The target is an archaeal protein containing a transcriptional coactivator p15 (PC4) C-terminal domain. Its binding site combines a long helix, which carries both polar and nonpolar side chains, with a hydrophobic patch on the neighbouring strands.

Target sequence: MANRPIKKFKSGSLEAAIWFNERENNGEIVGFKTVSLKKSWKDKEKDVWRNETLNIRKQDIAKLLVILNKVQEELLLNKEDNENE

The binder is a helical minibinder of 94 residues that meets this site with its second and fourth helices.

Starting binder sequence: SSSRRAEIKSLARANIAQQRRVLAKTKDPDIARFLRESLRQNERFLSALEAASEEESEEEEESIEELSESALDDILAIMALQHILLAILEASSD

Co-folded model of the target and the binder:
């Protein structure tokens, strides 16, 4: 696996990186990109920084956007109590 | 607060603009379909947020802050994540 980060993006505790990887396919070197999403936080009990990393594909990102938009809409509408009476 | 509402509107507009740019460059039909859905969702969200501001004109800064503060913070976090995800898609479309 070739570890070639192309770009990083950061907003607060969230980081994303695009990686360039190479694989041999039928005697040819083929390049492809992968994505990682990292969330960091400080563990107050141990006073250290921790993180979790999720490896995702391009199609996962588009699906995540749709899911996040649904959550965003529900938070704005505040429907839980009013709808479930 | 009114500053969080203004920030949310600003981020929504920025994310919508970025979604349109990414969609214009997207060739994968499955990715494009999800992006169009997300774009429509964000357009509805912004429209609803702008309409809510008009309804709250009597005491616009105070009337929603106690109940909405936690929701506004969560919405800001979600929009920041959307921005990062869109930036990744935009950078990876090369």
């Amino acid at each position: 696996m070739a570890n070639r980060p192309i770009k990083k993006f950061k907003s607060g505790s969230l980081e994303a990186a695009i990686w360039f990887n190479e694989r041999e396919n039928n005697g040819e070197i083929v390049g492809f990109k992968t994505v990682s999403l990292k969330k960091s936080w400080k563990d107050k009990e141990k006073d250290v920084w921790r993180n979790e990393t999720l490896n995702i594909r391009k199609q996962d990102i588009a699906k995540l956007l749709v899911i996040l938009n649904k959550v965003q809409e529900e938070l704005l509408l505040n429907k839980e109590d009013n709808e479930n009476e | 607060s009114s500053s969080r509402r203004a920030e949310i509107k600003s981020l929504a507009r920025a994310n919508i603009a970025q979604q349109r740019r990414v969609l214009a460059k997207t060739k994968d039909p499955d990715i494009a379909r999800f992006l169009r859905e997300s774009l429509r969702q964000n357009e509805r969200f912004l429209s609803a947020l702008e309409a809510a501001s008009e309804e709250e004109s009597e005491e616009e800064e105070e009337s929603i802050e106690e109940l909405s503060e936690s929701a506004l913070d969560d919405i800001l976090a979600i929009m920041a994540l959307q921005h990062i995800l869109l930036a990744i898609l935009e950078a990876s479309s090369d």

All structures and binding outcomes described here are computed predictions, not measurements. Each trial mutates the parent sequence, meaning the best binder so far.

## Trial 1: Positions 41 and 91

What happens on changing glutamine 41 to methionine and alanine 91 to arginine? Predicted binding stays about the same, and the parent sequence is kept.

On helix 2, Met41 lies against target Asn69 and Lys70, where glutamine touched Val66 and Asn69. On helix 4, Arg91 gives up alanine's contact with target Phe9 and brings a positive charge near target Lys7. Binder Gln82 also loses its hydrogen bond to target Asn69. These apparent drawbacks bring no clear net penalty.

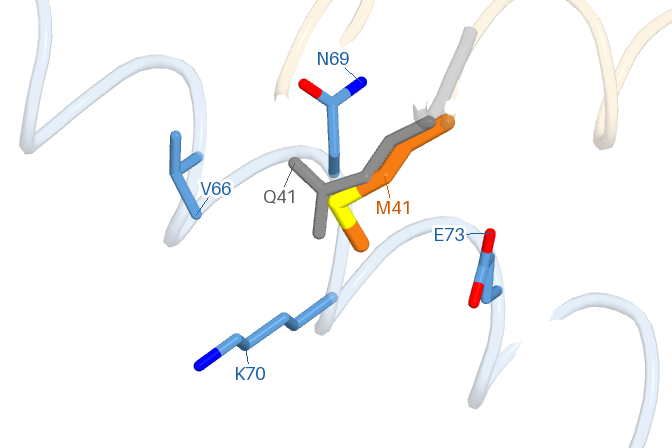
Glutamine 41 to methionine, with the old side chain in gray, the new one in orange, and target Val66, Asn69, Lys70 and Glu73 in blue. In every panel, a dashed line is a polar contact in that particular model; a bond that most other predictions lack is treated as absent in the text.

## Trial 2: Positions 85 and 87

How does the binder respond to leucine 85 to valine and alanine 87 to leucine? It is predicted to bind far worse, and both mutations are dropped.

In the parent sequence, these helix 4 residues touch nonpolar groups: Leu85 meets target Ile61 and Leu65, and Ala87 meets target Phe9. The variant cannot be placed reliably, so its contacts are unknown. Valine's shorter reach and lower helix propensity may matter, but so may the added bulk at 87.

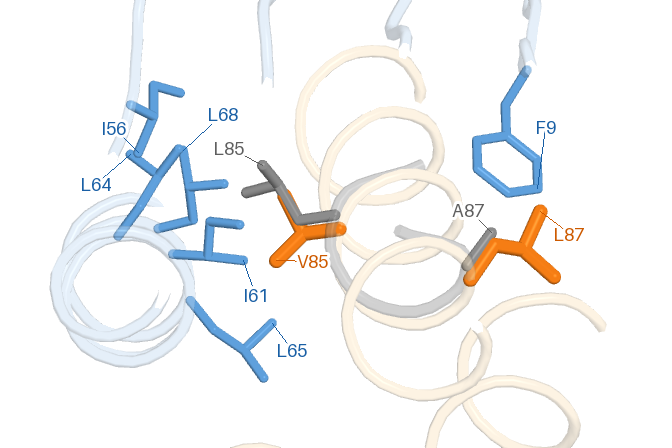
Leucine 85 to valine and alanine 87 to leucine, with target Phe9, Ile61 and Leu65.

## Trial 3: Positions 42 and 88

What follows from asparagine 42 to alanine and isoleucine 88 to threonine? The pair is expected to enhance affinity and enters the parent sequence.

Ala42 gives up hydrogen bonds to target Asn69 and Gln72, but binder Gln41 and a backbone interaction involving binder Ser38 supply new ones to Asn69. Thr88 keeps isoleucine's target partners: Phe9, Ala16, Ile18, Val35 and Ile61. A small, helix-friendly alanine may let its neighbours settle against the target, although neither mutation is tested alone.

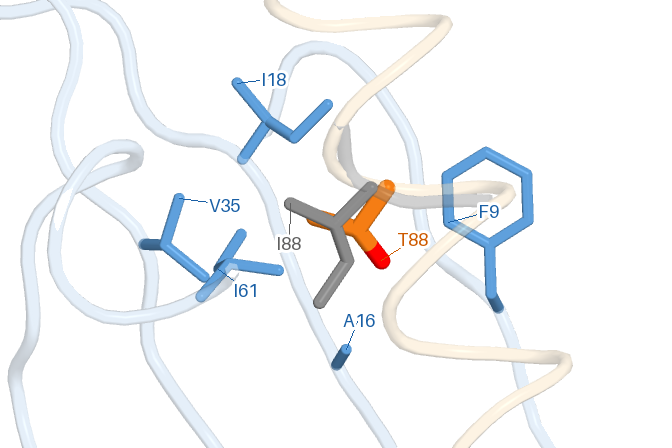
Isoleucine 88 to threonine among target Phe9, Ala16, Ile18, Val35 and Ile61.

## Trial 4: Positions 31 and 87

What is the effect of isoleucine 31 to aspartate with alanine 87 to glutamine? The modelled interaction gets stronger, and both mutations are carried forward.

On helix 2, Ile31 rested against polar target residues, Lys58 and Gln59. Aspartate instead forms a salt bridge with that lysine, while Gln87 touches target Phe9 as alanine did. Charge pairing is a plausible source of the gain, though glutamine may contribute.

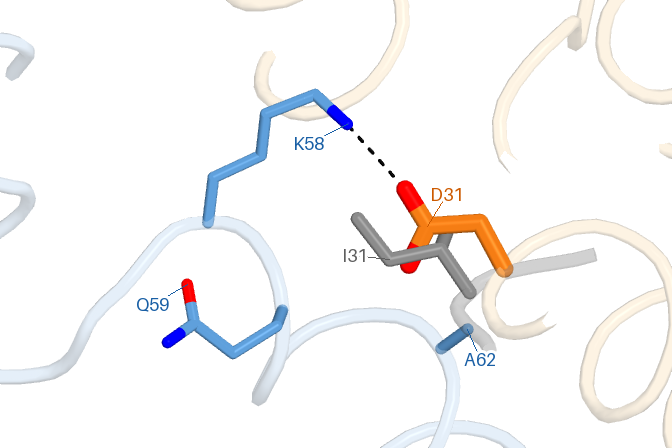
Isoleucine 31 to aspartate beside target Lys58, Gln59 and Ala62.

## Trial 5: Positions 41 and 80

Where do glutamine 41 to alanine and alanine 80 to isoleucine leave the design? It is inferior by the score, so the parent sequence stands.

Gln41 lay against target Val66 and Asn69, hydrogen bonding to Asn69 and the backbone of Val66. Alanine retains only a contact with Asn69. On helix 4, Ile80 turns a marginal contact with target Leu14 into a firmer one. Shortening residue 41 may cost more than this extra packing returns.

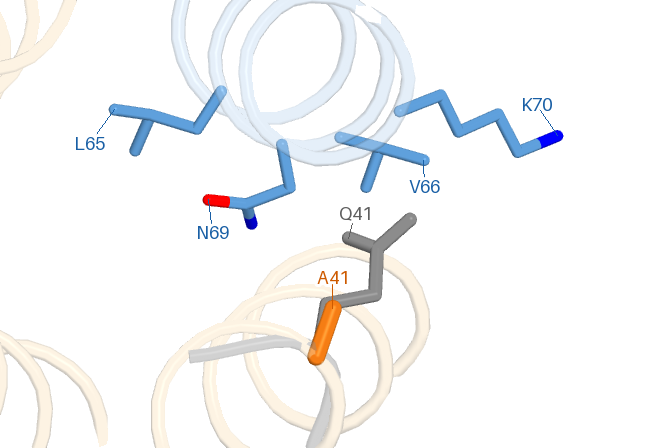
Glutamine 41 to alanine, facing target Leu65, Val66, Asn69 and Lys70.

## Trial 6: Positions 48, 63 and 92

What comes of alanine 48 to tyrosine, serine 63 to arginine and serine 92 to leucine? This variant is predicted to bind better and becomes the parent sequence.

On helix 2, Ala48 only grazed target Leu76, whereas tyrosine reaches target Glu73 and Leu77. At the end of helix 4, Leu92 keeps serine's contact with target Lys58 and adds target Ile18. Residue 63, on helix 3, has no lasting target contact in either form. The gain probably reflects wider coverage at one or both ends of the site.

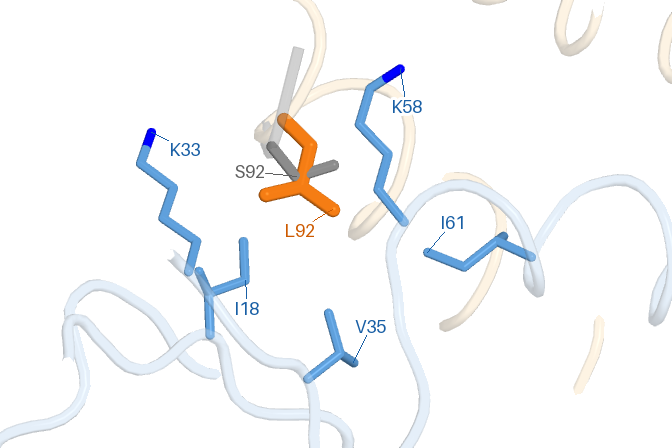
Serine 92 to leucine near target Ile18, Val35, Lys58 and Ile61.

## Trial 7: Positions 67 and 85

How do leucine 67 to isoleucine and leucine 85 to tyrosine fare? Together they are expected to reduce affinity, and neither is kept.

Binder residue 67, in a loop, only brushes the target's tail either way. Leu85 touched target Leu37, Ile61 and Leu65; tyrosine loses Leu37 but adds Ile56, Leu64 and Leu68. Meanwhile, binder Ile84 loses target Lys10 and Glu15, and binder Leu89 loses target Lys58. The large ring may gain its own contacts by displacing its neighbours.

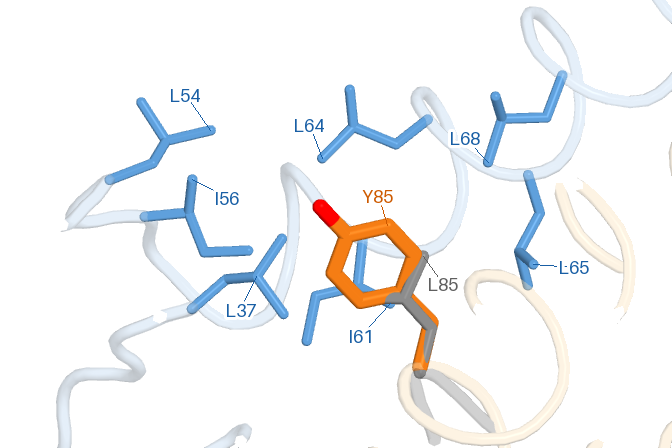
Leucine 85 to tyrosine among target Leu37, Ile56, Ile61, Leu64, Leu65 and Leu68.

## Trial 8: Positions 34 and 82

What do phenylalanine 34 to leucine and glutamine 82 to methionine do? They leave predicted affinity essentially unchanged and are not adopted.

Leu34 covers the same target residues as the ring did: Ala62, Lys63 and Val66. Met82 preserves packing against target Leu65 and Leu68, but binder positions 82 and 41 both lose hydrogen bonds to target Asn69. Nonpolar contact may compensate, including a new one between binder Leu85 and target Leu64.

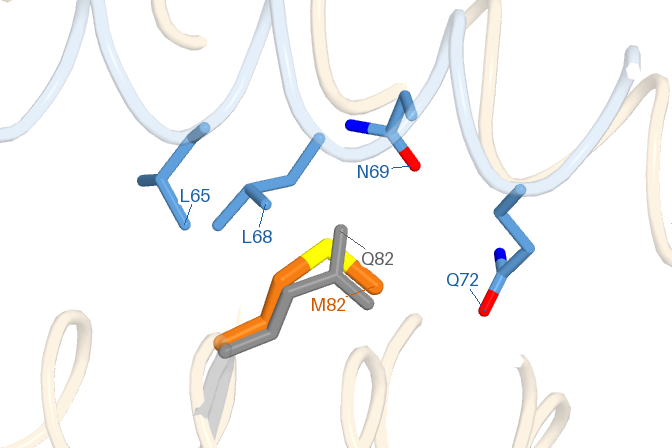
Glutamine 82 to methionine with target Leu65, Leu68, Asn69 and Gln72.

## Trial 9: Positions 38 and 45

What if helix 2 takes serine 38 to tyrosine and phenylalanine 45 to glutamine? The modelled interaction gets weaker, and the parent sequence is retained.

Tyr38 spreads over target Leu65, Val66 and Asn69 but loses serine's side-chain hydrogen bond to Asn69. Gln45 replaces an aromatic contact with target Gln72 by hydrogen bonds to it and to the Asn69 backbone. Binder Gln41 loses target Val66, and binder Tyr48 loses target Glu73. Crowding at 38 or removing the ring at 45 may outweigh the new bonds.

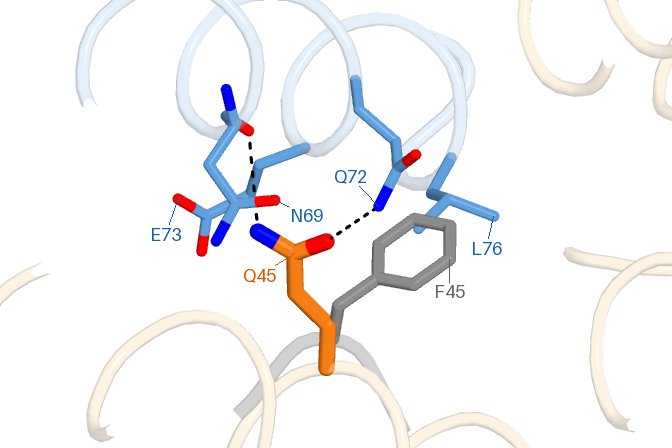
Phenylalanine 45 to glutamine beside target Asn69, Gln72, Glu73 and Leu76.

## Trial 10: Positions 5, 48 and 74

How does the design do with arginine 5 to glutamate, tyrosine 48 to phenylalanine and aspartate 74 to alanine? It is about level by the score, so nothing is carried forward.

Binder residue 5 stays off the interface, and residue 74 still only skims target Leu75. Phe48 keeps target Glu73 and Leu77 and adds Leu76, suggesting that the tyrosine hydroxyl is dispensable.

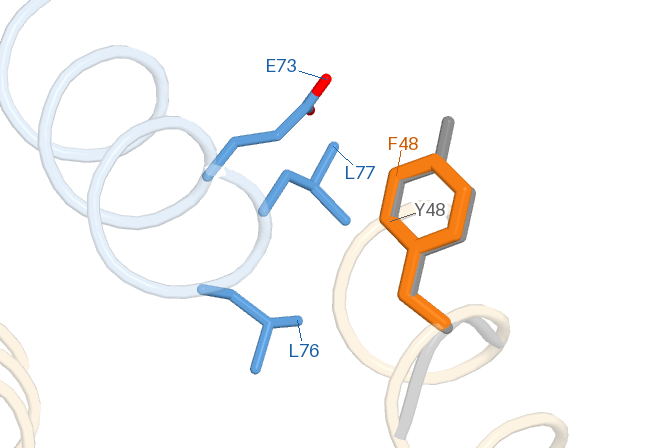
Tyrosine 48 to phenylalanine with target Glu73, Leu76 and Leu77.

## Trial 11: Positions 82 and 92

What results from pairing glutamine 82 to methionine with leucine 92 to glutamine? The binder is predicted to bind worse, and the pair is set aside.

As in trial 8, binder positions 82 and 41 lose their hydrogen bonds to target Asn69. Because that was tolerated there, suspicion falls on Gln92. It still touches target Ile18 and Lys58, but a polar amide probably suits isoleucine and lysine's hydrocarbon stem less well than leucine does.

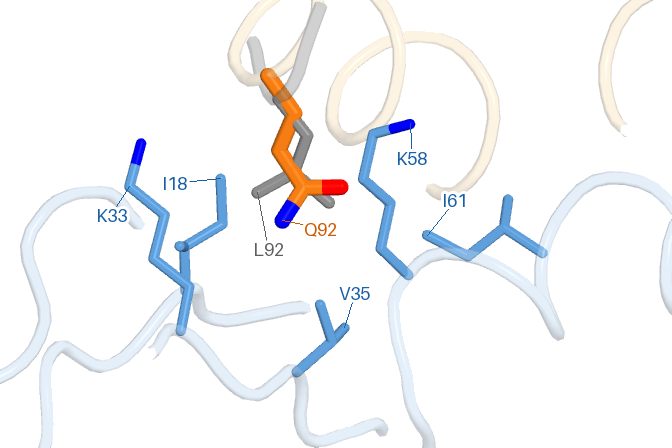
Leucine 92 to glutamine near target Ile18, Val35, Lys58 and Ile61.

## Trial 12: Positions 38, 66 and 75

What happens with serine 38 to proline, glutamate 66 to proline and isoleucine 75 to phenylalanine? They are expected to reduce affinity sharply and are discarded.

Phe75 keeps isoleucine's contacts with target Gln72, Leu75 and Leu76, and binder residue 66 remains off the interface. Pro38 touches target Leu65 and Val66 but lacks serine's side-chain bond to Asn69. Nearby, binder Phe34 loses target Ala62 and Val66. Both prolines fall within helices and cannot donate a backbone hydrogen bond, so helix distortion is a likely cause.

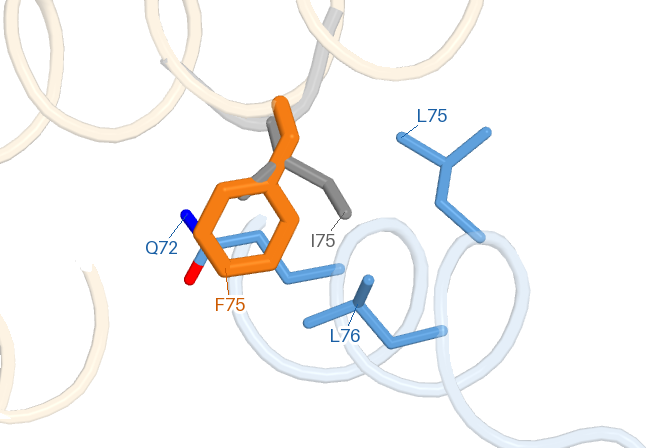
Isoleucine 75 to phenylalanine against target Gln72, Leu75 and Leu76.

## Trial 13: Positions 42, 45 and 92

How do alanine 42 to leucine, phenylalanine 45 to tyrosine and leucine 92 to lysine compare with the parent sequence? The variant is far inferior by the score and does not replace it.

Leu42 makes only glancing contact, as alanine did, and Tyr45 keeps target Gln72, Glu73 and Leu76. However, binder Gln41 loses its bond to the target Val66 backbone, and binder Tyr48 loses target Glu73. Lys92 brings positive charge to hydrophobic target Ile18 and Val35, beside target Lys58. That mismatch, the extra bulk on helix 2, or both could be responsible.

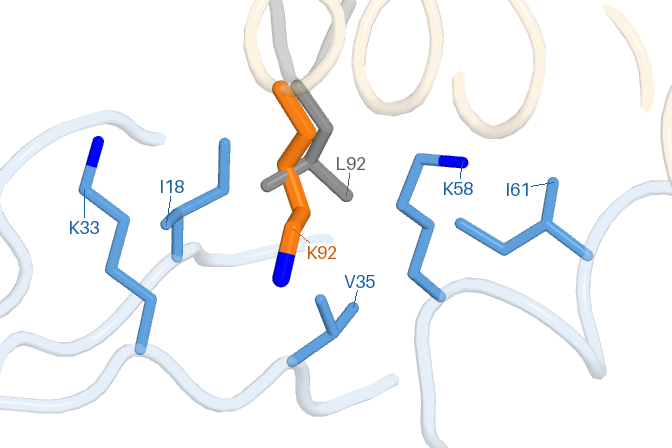
Leucine 92 to lysine among target Ile18, Lys33, Val35 and Lys58.

## Trial 14: Positions 74 and 92

What about aspartate 74 to tyrosine with leucine 92 to glutamate? The modelled interaction gets much weaker, and the parent sequence holds.

No dependable bound arrangement emerges. Asp74 was marginal to the interface, while Leu92 covered target Ile18 and Lys58. Glutamate might pair with the lysine, but its charge could sit poorly on the adjoining hydrophobic surface. The bulky Tyr74 cannot be ruled out.

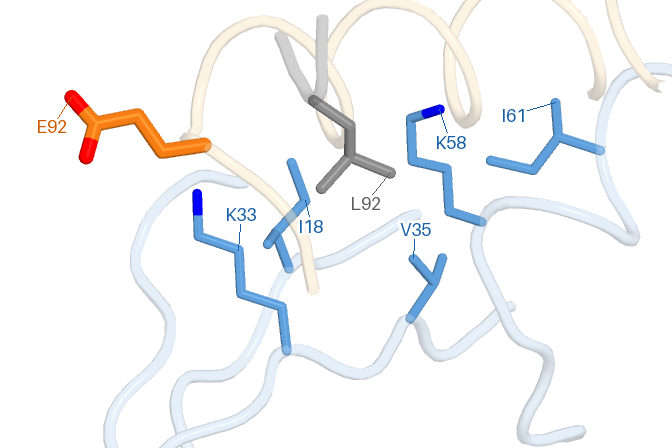
Leucine 92 to glutamate, overlaid on the parent's pose, with target Ile18, Lys33, Val35 and Lys58.

## Trial 15: Positions 35 and 79

What is the outcome of leucine 35 to threonine and methionine 79 to phenylalanine? Expected affinity hardly moves, and neither mutation is retained.

On helix 2, the smaller Thr35 loosens leucine's contact with target Ala62. On helix 4, Phe79 rests on target Gln72 as methionine did. Both positions appear to allow some variety, although opposing effects could cancel.

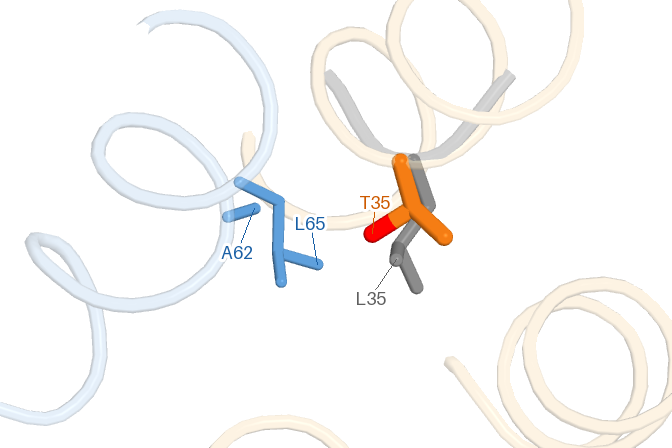
Leucine 35 to threonine beside target Ala62 and Leu65.

## Trial 16: Positions 66, 67 and 85

How does the binder take glutamate 66 to isoleucine, leucine 67 to glutamine and leucine 85 to aspartate? It is predicted to bind much worse, and all three are dropped.

The variant's position on the target is too uncertain to assign contacts. In the parent sequence, residues 66 and 67 make little or no contact, whereas Leu85 nestles among target Leu37, Ile61 and Leu65. The cost of burying a carboxylate there is the likeliest explanation.

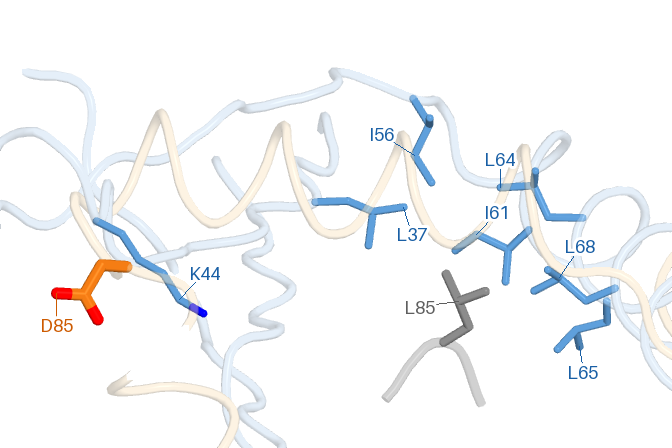
Leucine 85 to aspartate, overlaid on the parent's pose, with target Leu37, Ile61, Leu65 and Leu68.

## Trial 17: Positions 44, 67 and 75

What follows from arginine 44 to methionine, leucine 67 to asparagine and isoleucine 75 to valine? The modelled interaction is about as strong as before, and the parent sequence stays.

Met44 gives up a salt bridge with target Glu73, and Asn67 loses a faint contact with the target's tail. Val75 keeps target Leu75 but no longer reaches Gln72 or Leu76. The contacts do not explain why these losses cost so little.

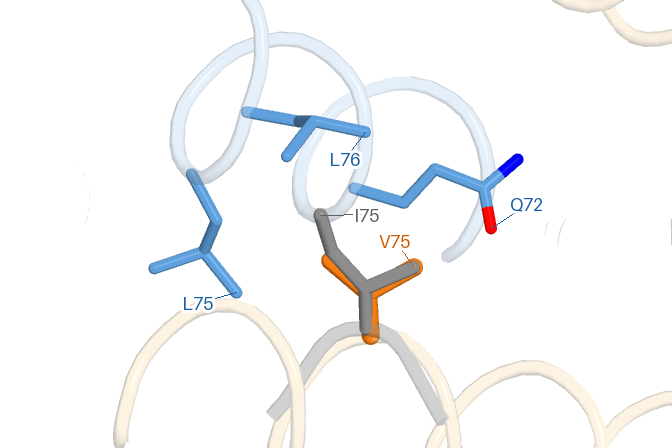
Isoleucine 75 to valine with target Gln72, Leu75 and Leu76.

## What the target wants

The best design overall comes from trial 6 and is predicted to bind far better than the start. It carries Asp31, Ala42, Tyr48, Arg63, Gln87, Thr88 and Leu92.

Final sequence: SSSRRAEIKSLARANIAQQRRVLAKTKDPDDARFLRESLRQAERFLSYLEAASEEESEEEEERIEELSESALDDILAIMALQHILLQTLEALSD

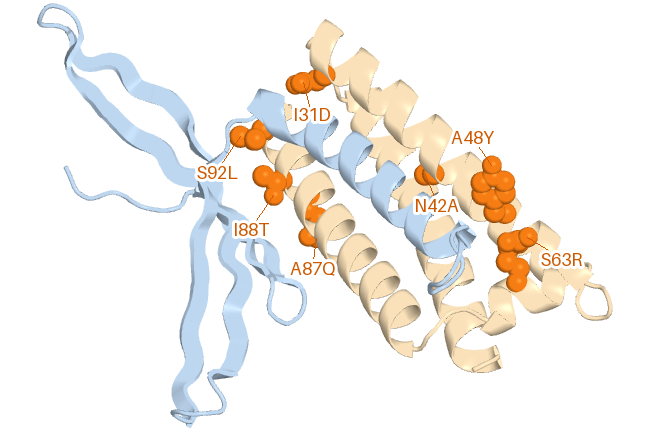
The final complex, with the target in pale blue, the binder in pale orange, and side chains that differ from the start as orange spheres.

The predictions favor a largely nonpolar face on binder helix 4, where Ile78, Leu81, Ile84, Leu85, Leu89 and Leu92 meet the target's helix and strands. Leucine is the preferred residue among those tried at 85 and 92, while threonine is accepted at 88.

On binder helix 2, they favor aspartate at 31 opposite target Lys58, small residues at 38 and 42, and a side chain as long as glutamine at 41 near target Asn69. Aromatic rings at 45 and 48 suit the surface around target Leu76 and Leu77. Binder positions 34, 35, 44, 75, 79 and 82 appear more forgiving.

The predictions disfavor prolines within helices, polar or charged replacements for Leu92, and smaller, bulkier or charged replacements for Leu85. Because the mutations come in groups, each of these preferences remains an inference.